# Side-chain recognition between a nanobody and a DUF3764 protein

The target is a DUF3764 domain-containing protein from Alphaproteobacteria, and the sequence shown may be one domain of it. The binder is a nanobody of 120 residues.

Target sequence: MIATFSFKISNSFDEWAAFYDNDISEKKDLLESLSIKPMFRASNVDAPDEVIICWETPNREIIEEFMAQNEANIAQSGHIIESTTLKFFQHS

Starting nanobody: QVQLQESGGGLVQAGGSLRLSCAASGSILSIRNAGWYRQAPGKQRELVAAITRSGRTKYANSVKGRFTISRDNAANTVYLQMNSLKPEDTAVYYCNVLVYLRGGEARYYWGQGTQVTVSS

Backbone model:
């Protein structure tokens, strides 16, 4: 299934993306062990402080446990946690 | 919409106990990750306790062994049992919940806060 995260950032997209890309790289083995596959990141063209990320995941619980374990690290990226909208989609 | 109703705060003597409740209502499918935060005057808000839907818990070091977070998934309610209260536990306590909405999205909601005052 596909998880989408839409959220506001407190920094620039370039700063957030540099943190995000490094964090994904450092967590490669963890994400693989959880069967999480990062797919893409993008900023809103009309609202540059809004970001979307898309991950493939086996289920919702894996994403929820990841969020709970990594909250402080996620917040360090500039990701404003309380602004997050989370959705889950199934492949047809 | 979603409403969080917090209760159980108040004035208590050191060594006493309180139980905080946070009940979610409205257009809700379920509550997921949940936690209790506190903020004392002049301090930053800090995590006190967190719980996932499966029941995995996390506590601040200052409250381990004294506080217990729990949940009732059928009632969409999260609890904080606070035992052996100390004056340094005096703060406004906030419930924070990830809520799955009937509209097909999940968002974070904060309670309005409840005052806990521990007298020596």
């Amino acid at each position: 299934m596909i998880a989408t995260f839409s959220f506001k950032i407190s920094n620039s997209f370039d700063e957030w993306a540099a943190f995000y890309d490094n964090d994904i790289s450092e967590k490669k083995d963890l994400l693989e062990s959880l069967s999480i596959k990062p797919m893409f990141r993008a900023s809103n063209v009309d609202a540059p402080d809004e970001v979307i990320i898309c991950w493939e995941t086996p289920n919702r619980e894996i994403i929820e446990e990841f969020m709970a374990q990594n909250e402080a690290n996620i917040a360090q990226s500039g990701h404003i946690i309380e602004s997050t909208t989370l959705k889950f989609f199934q492949h047809s | 919409q979603v409403q969080l109703q917090e209760s159980g705060g108040g004035l208590v003597q050191a060594g006493g106990s309180l139980r905080l409740s946070c009940a979610a209502s409205g257009s809700i499918l379920s509550i997921r990750n949940a936690g209790w935060y506190r903020q004392a005057p002049g301090k930053q808000r800090e995590l006190v306790a967190a719980i996932t839907r499966s029941g995995r818990t996390k506590y601040a070091n200052s409250v381990k062994g004294r506080f217990t977070i729990s949940r009732d998934n059928a009632a969409n309610t999260v609890y904080l049992q606070m035992n052996s209260l100390k004056p340094e536990d005096t703060a406004v306590y906030y419930c924070n919940v990830l809520v799955y909405l009937r509209g097909g999205e999940a968002r974070y909601y904060w309670g309005q806060g409840t005052q806990v005052t521990v007298s020596s």

The site on the target combines helical residues (R60, E61, E64, E65, M67, A68, Q69, E71, I81 and E82), the loop residue T84 and a strand from T85 to F88. Numbering is sequential along each chain and follows no antibody scheme.

Binding is judged from predicted structures, so both structures and outcomes are computed rather than measured. Each design is made from, and compared with, the best one so far, called the template.

## Y100→N and G104→P

If the binder takes on Y100→N and G104→P, its predicted engagement with the target is severely impaired. In the starting CDR3, Y100 lies against target R60 and hydrogen-bonds to E64, while G104 only grazes target K87. The variant has no reliable placement on the target. Either the missing ring or the backbone restriction of proline could be responsible, and the starting design remains the template.

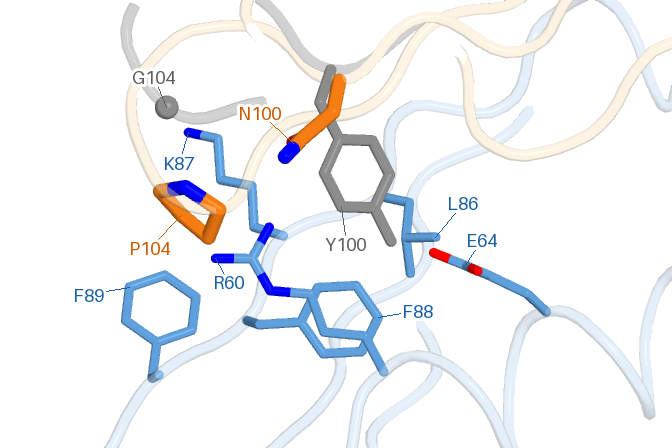
Y100→N and G104→P are laid onto the earlier pose near target R60, E64 and K87, with old side chains gray, new ones orange and target residues blue. Only one of the repeated predictions is pictured each time, with dashes for its possible hydrogen bonds; the discussion ignores those that don't recur across predictions.

## A106→W and R107→H

With A106→W and R107→H applied, binding is expected to fall sharply. In CDR3, A106 touches target L86 and shares a backbone hydrogen bond with it, while R107 skims target T84 and T85. No dependable pose emerges for the variant, which is set aside. The bulk of tryptophan may disturb the backbone pairing, but its effect cannot be separated from the loss of arginine.

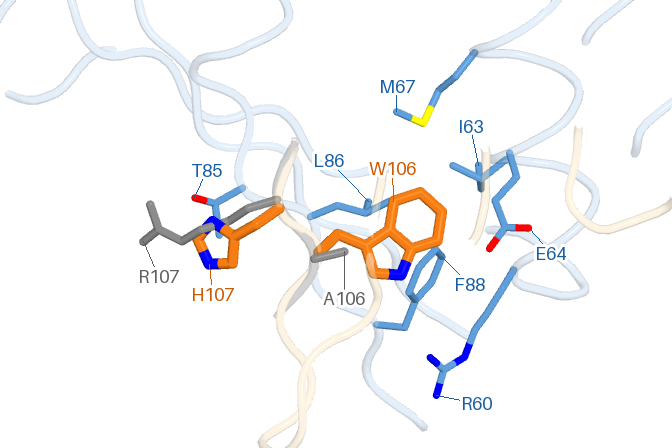
A106→W and R107→H are laid onto the earlier pose beside target E64, T85, L86 and F88.

## A106→Y

A106→Y renders the nanobody a stronger predicted binder. Tyrosine keeps the backbone bond and packing with target L86, extends to F88 and E64, and hydrogen-bonds to E64. It appears to bridge strand and helix across a distance that alanine cannot span.

Elsewhere, binder K58 gains a hydrogen bond to the backbone of target A68. Binder N33 loses its packing on target E64, and binder Y100 its contacts with R60 and E64. The balance is favorable, and Y106 enters the template.

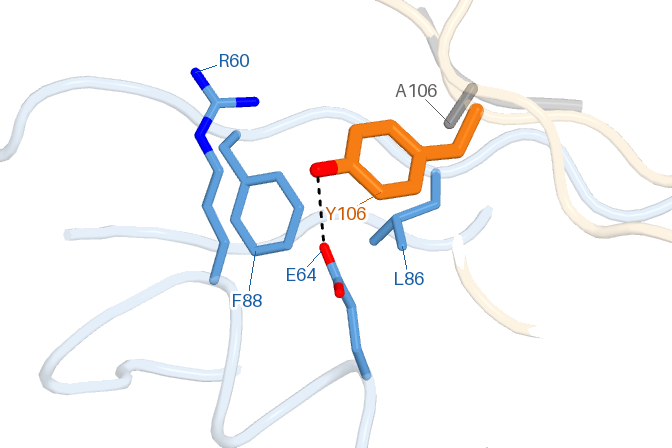
A106→Y is shown with target R60, E64, L86 and F88.

## R32→H

The R32→H variant is modelled as a far worse binder than the template. R32, in CDR1, rests against target E64 and forms a salt bridge with it. Histidine is shorter and mostly uncharged, so it probably cannot supply that pairing. The complex becomes uncertain, and R32 stays.

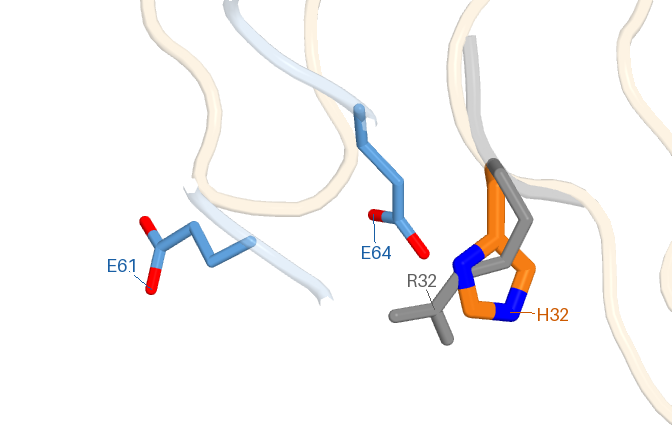
R32→H is shown with target E61 and E64.

## R56→Y

The complex with the R56→Y variant is predicted to be less tight than that with the template. This CDR2 replacement exchanges a salt bridge to target E65 for packing against E65, A68 and Q69. Binder N33 regains its packing on target E64, but binder T52 and K58 lose their hydrogen bonds to E65 and A68. The aromatic surface seems not to repay the lost polar contacts, and R56 is retained.

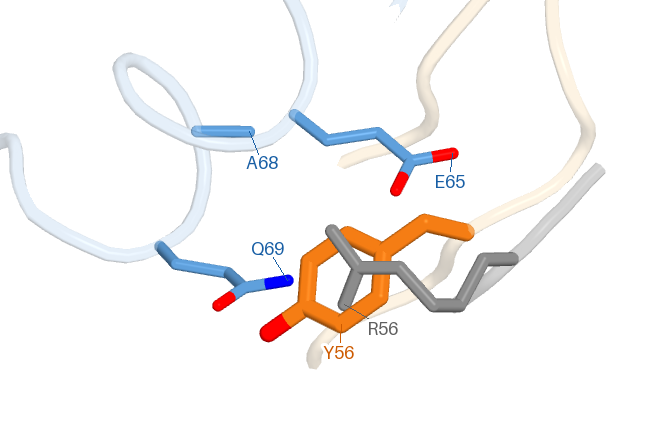
R56→Y is shown with target E65, A68 and Q69.

## R107→I

For R107→I, computed affinity falls far below that of the template. Binder R107 now hydrogen-bonds to target T85, whereas isoleucine hardly reaches T84 or T85. Binder Y100 and Y106 gain hydrogen bonds to target R60, and binder K58 loses its bond to A68. The strand apparently prefers a long polar partner here, and the template keeps arginine.

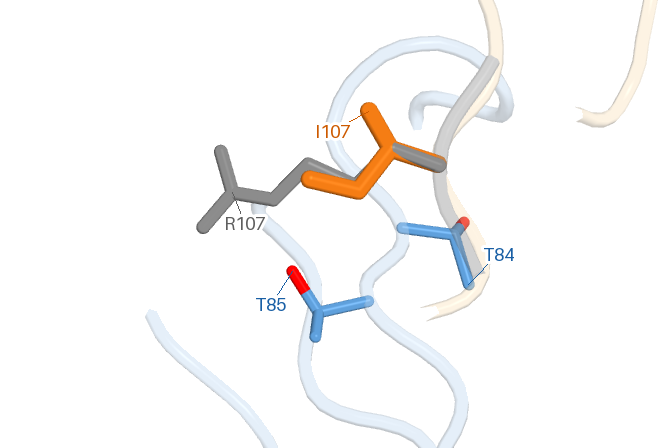
R107→I is shown with target T84 and T85.

## Y108→H

If the binder takes on Y108→H, its engagement is expected to be greatly impaired. Y108, in CDR3, covers target M67, I81, E82 and T84. Histidine holds I81 and E82 and adds a hydrogen bond to target E71, but leaves M67 and T84. The bond from binder K58 to A68 also disappears. A smaller, more polar ring probably covers this partly hydrophobic patch poorly, and the replacement is dropped.

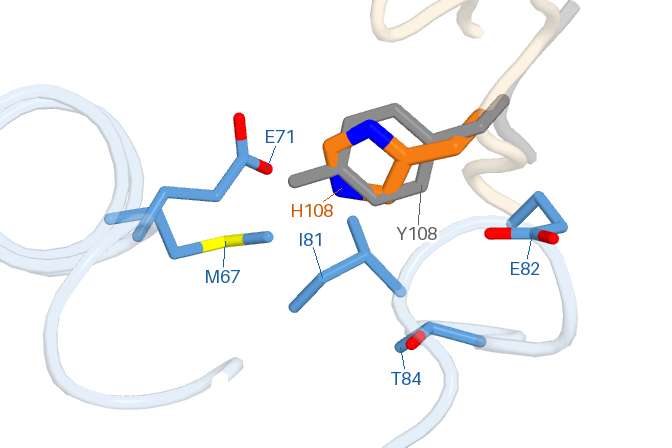
Y108→H is shown with target M67, E71, I81, E82 and T84.

## Y108→N

With Y108→N applied, predicted binding is strongly reduced. The variant cannot be positioned with confidence, so its contacts are unknown. A small amide offers target M67 and I81 even less nonpolar surface than histidine does, which fits a need for a broad ring. Y108 remains.

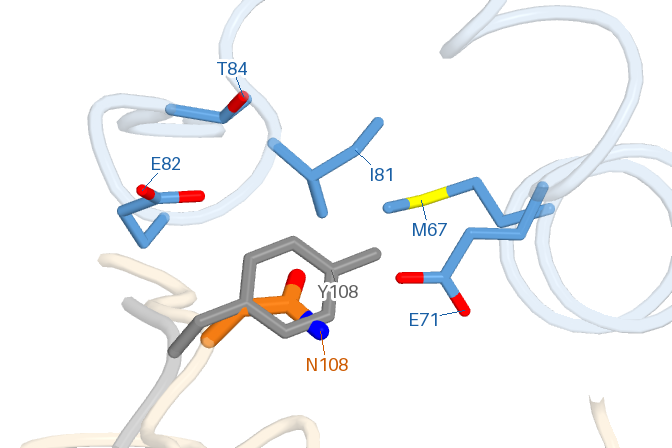
Y108→N is shown with target M67, E71, I81, E82 and T84.

## L29→R

L29→R makes the binder more potent in the prediction. Neither leucine nor arginine at this CDR1 position touches the target consistently, so the contacts do not explain the gain. Added positive charge might complement the acidic site from a distance, but that is conjecture. R29 joins Y106 in the template.

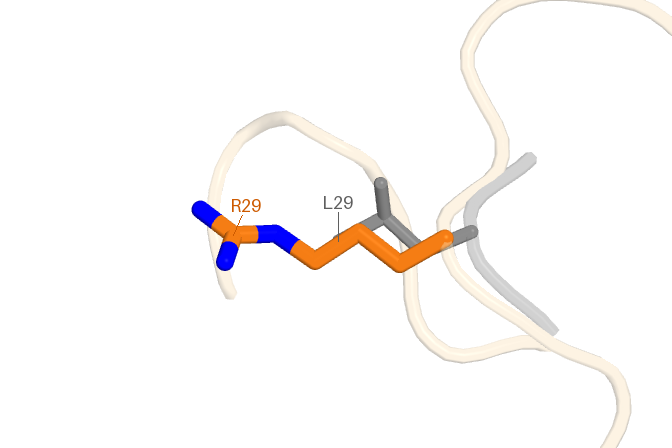
L29→R is shown with no target residue close enough to be drawn.

## L98→A

As modelled, the L98→A variant looks like a much worse binder than the template. L98, in CDR3, makes a hydrophobic contact with target M67, a residue that binder Y108 also covers. With alanine, no trustworthy pose is found. A methyl group probably leaves a gap beside the methionine, and leucine is kept.

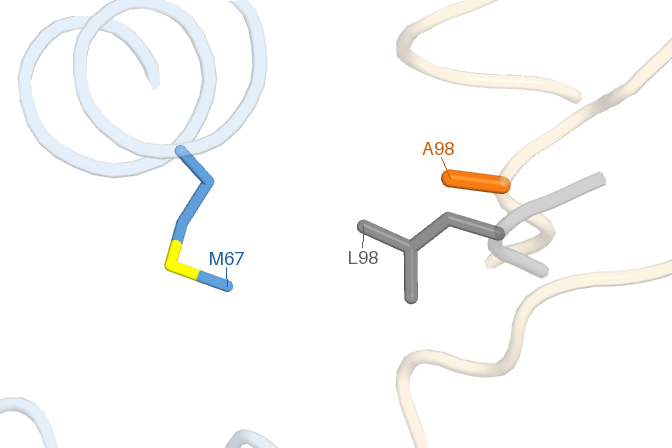
L98→A is shown with target M67.

## S54→L and V99→L

The variant carrying S54→L and V99→L is predicted to bind more tightly than the template. In CDR2, L54 gives up the serine hydrogen bond to target E65 and lies along both E61 and E65. Glutamates have nonpolar carbons below their charged tips, which may suit leucine. Binder position 99, in CDR3, has no persistent target contact before or after, though it could influence the shape of the loop. Neither replacement can be credited alone, and both are carried forward.

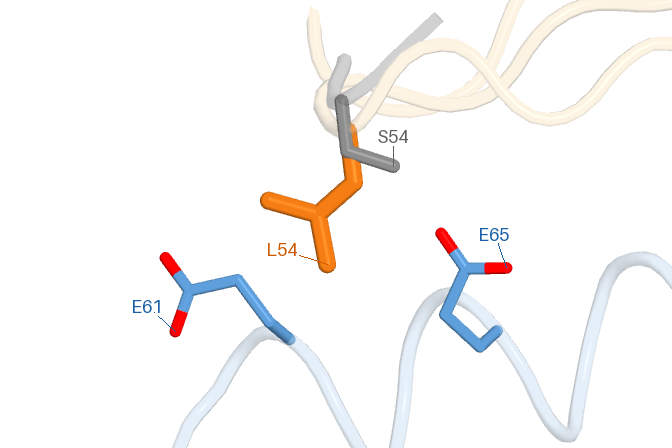
S54→L is shown with target E61 and E65.

## L54→F

For L54→F, predicted affinity is much lower than that of the template. Phenylalanine touches target E61 but no longer E65. Binder K58 recovers its bond to A68, yet the salt bridge from binder R32 to target E61 is lost, along with packing by binder N33 and Y100. The larger, rigid ring may unsettle its neighbors on the helix. L54 stays.

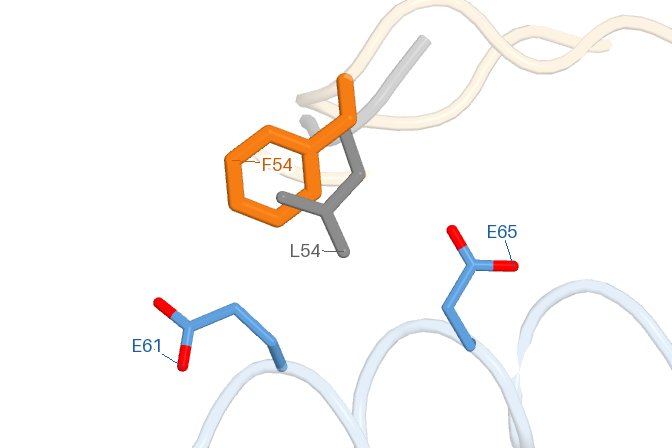
L54→F is shown with target E61 and E65.

## R107→L

If the binder takes on R107→L, its modelled engagement is heavily impaired. Leucine still lies against target T85 but cannot make the hydrogen bond that arginine does. Binder R53 gains a salt bridge to target E61, while binder L54 and Y100 lose packing on E65 and R60. Together with the isoleucine design, this suggests that nonpolar contact alone is insufficient here. R107 is retained.

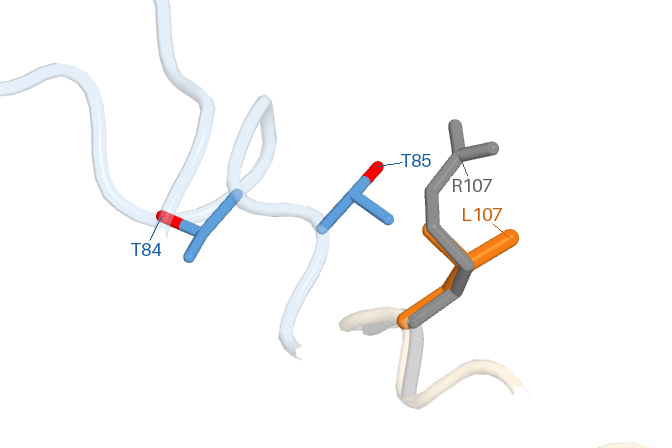
R107→L is shown with target T84 and T85.

## R32→Y

With R32→Y applied, binding is expected to drop steeply. In this template, binder R32 forms salt bridges with both target E61 and E64, and the tyrosine variant has no well-defined pose. Tyrosine is larger than histidine but likewise lacks a steady positive charge, which points to charge as the likely requirement. The template is unchanged.

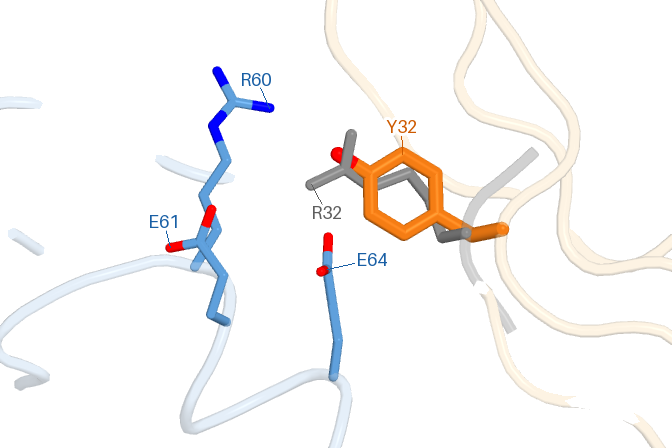
R32→Y is shown with target R60, E61 and E64.

## R56→N and Y106→D

R56→N and Y106→D render the nanobody a far weaker predicted binder. N56 loses the salt bridge to target E65 and finds no lasting substitute. D106 keeps its contacts with target L86 and pairs with R60, but it abandons F88 and brings a negative charge close to E64. Repulsion, lost ring packing and the missing arginine may all contribute. Neither replacement is kept.

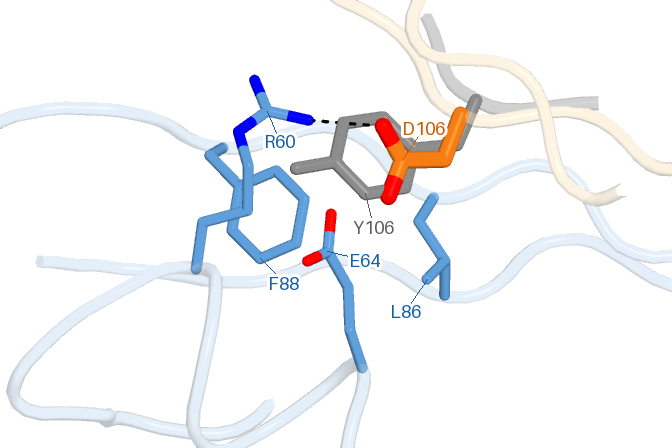
Y106→D is shown with target R60, E64, L86 and F88.

## Y100→D

The Y100→D variant is modelled as about as good a binder as the template. Binder Y100 lies against target R60 and hydrogen-bonds to it, whereas aspartate only brushes it despite the opposite charge. These tyrosine contacts thus seem dispensable here. That casts some suspicion on proline in the earlier Y100→N and G104→P design, although both the template and the replacement differ. The template keeps Y100.

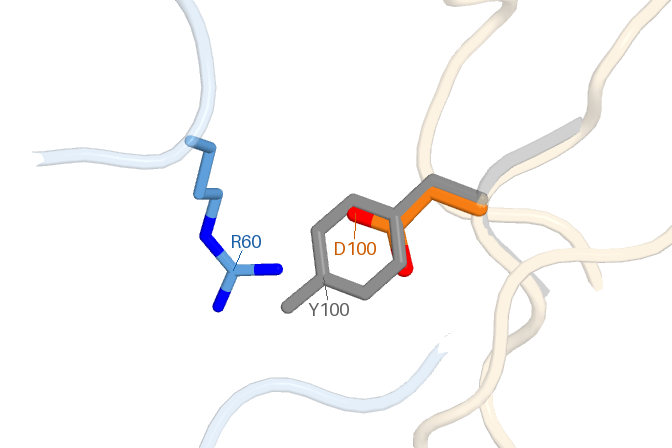
Y100→D is shown with target R60.

## Y108→L

The complex with the Y108→L variant is predicted to be much looser than that with the template. Of the target patch formed by M67, I81, E82 and T84, leucine retains only a faint touch on I81. Binder T52, L54 and Y100 also lose packing, although binder R53 gains a salt bridge to target E61. Hydrophobicity without the reach and flat face of tyrosine appears inadequate, and Y108 stays.

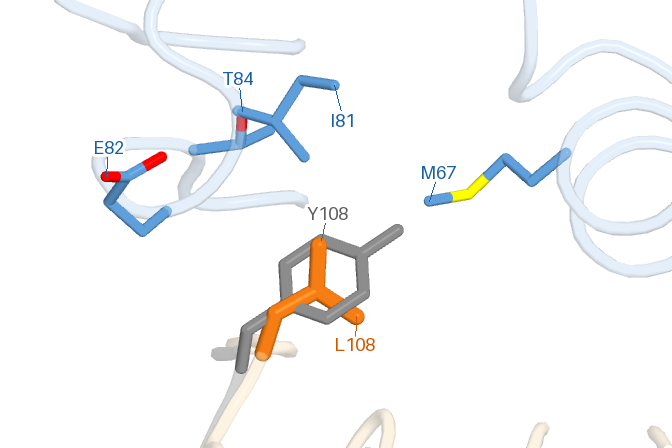
Y108→L is shown with target M67, I81, E82 and T84.

## Y106→V and R107→H

For Y106→V with R107→H, computed affinity decreases greatly. The pair removes the ring that spans target E64, L86 and F88 as well as the arginine that bonds to T85, and no reliable complex results. Both designs containing H107 fare poorly, but each also alters position 106, so the cause stays unresolved. The template stands.

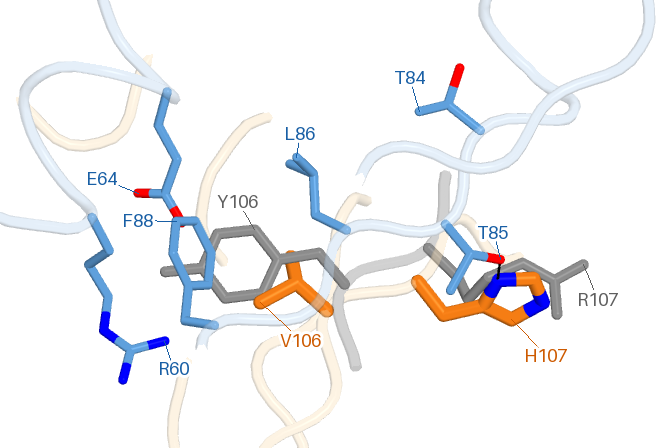
Y106→V and R107→H are shown with target E64, T85, L86 and F88.

## R53→I and Y106→F

If the binder takes on R53→I and Y106→F, its predicted engagement is far weaker. In CDR2, I53 settles against target E64, which R53 scarcely reaches. F106 preserves the contacts with target L86 and F88 but loses the hydrogen bond and packing with E64, and binder Y108 loses contact with target E82. The tyrosine hydroxyl may matter, but so may the positive charge removed near the acidic helix. Both replacements are discarded.

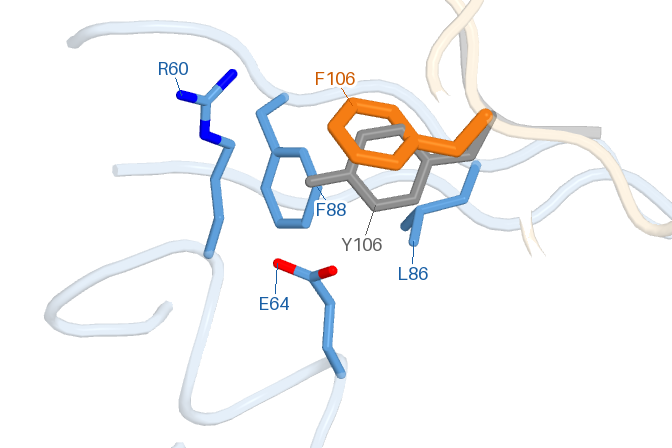
Y106→F is shown with target R60, E64, L86 and F88.

## The final design

The best design carries L29→R, S54→L, V99→L and A106→Y. It is predicted to bind far better than the starting nanobody, and its interface is modelled with confidence.

Final nanobody: QVQLQESGGGLVQAGGSLRLSCAASGSIRSIRNAGWYRQAPGKQRELVAAITRLGRTKYANSVKGRFTISRDNAANTVYLQMNSLKPEDTAVYYCNVLLYLRGGEYRYYWGQGTQVTVSS

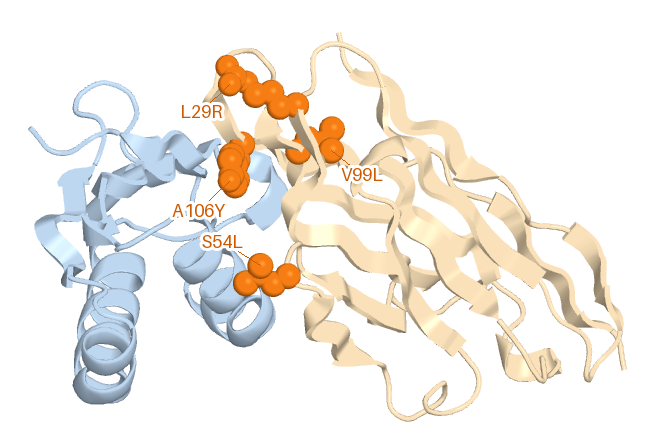
The whole final complex is shown with the target pale blue, the binder pale orange and the side chains that differ from the start as orange spheres.

## What this target wants from a binder

Along the acidic helix, the predictions favor arginine at binder positions 32 and 56, pairing with target E61, E64 and E65 and supported by hydrogen bonds from binder N33 and T52. Leucine suits position 54 better than phenylalanine does, although its advantage over serine is seen only together with L99. Arginine is also favored at 29, without a direct contact.

In CDR3, the predictions favor leucine at 98 against target M67 and tyrosine at 108 over target M67, I81, E82 and T84. Tyrosine at 106 links target L86 and F88 to E64 while its backbone pairs with the strand, and arginine at 107 supplies a hydrogen bond to target T85. Position 100 is more permissive, accepting aspartate as well as tyrosine.

The predictions argue against removing the positive charge at 32 or 56, shrinking the side chain at 98 or 108, or placing an aliphatic residue at 107. A new hydrogen bond or packing contact is a poor guide here when it comes at the cost of one of these established interactions.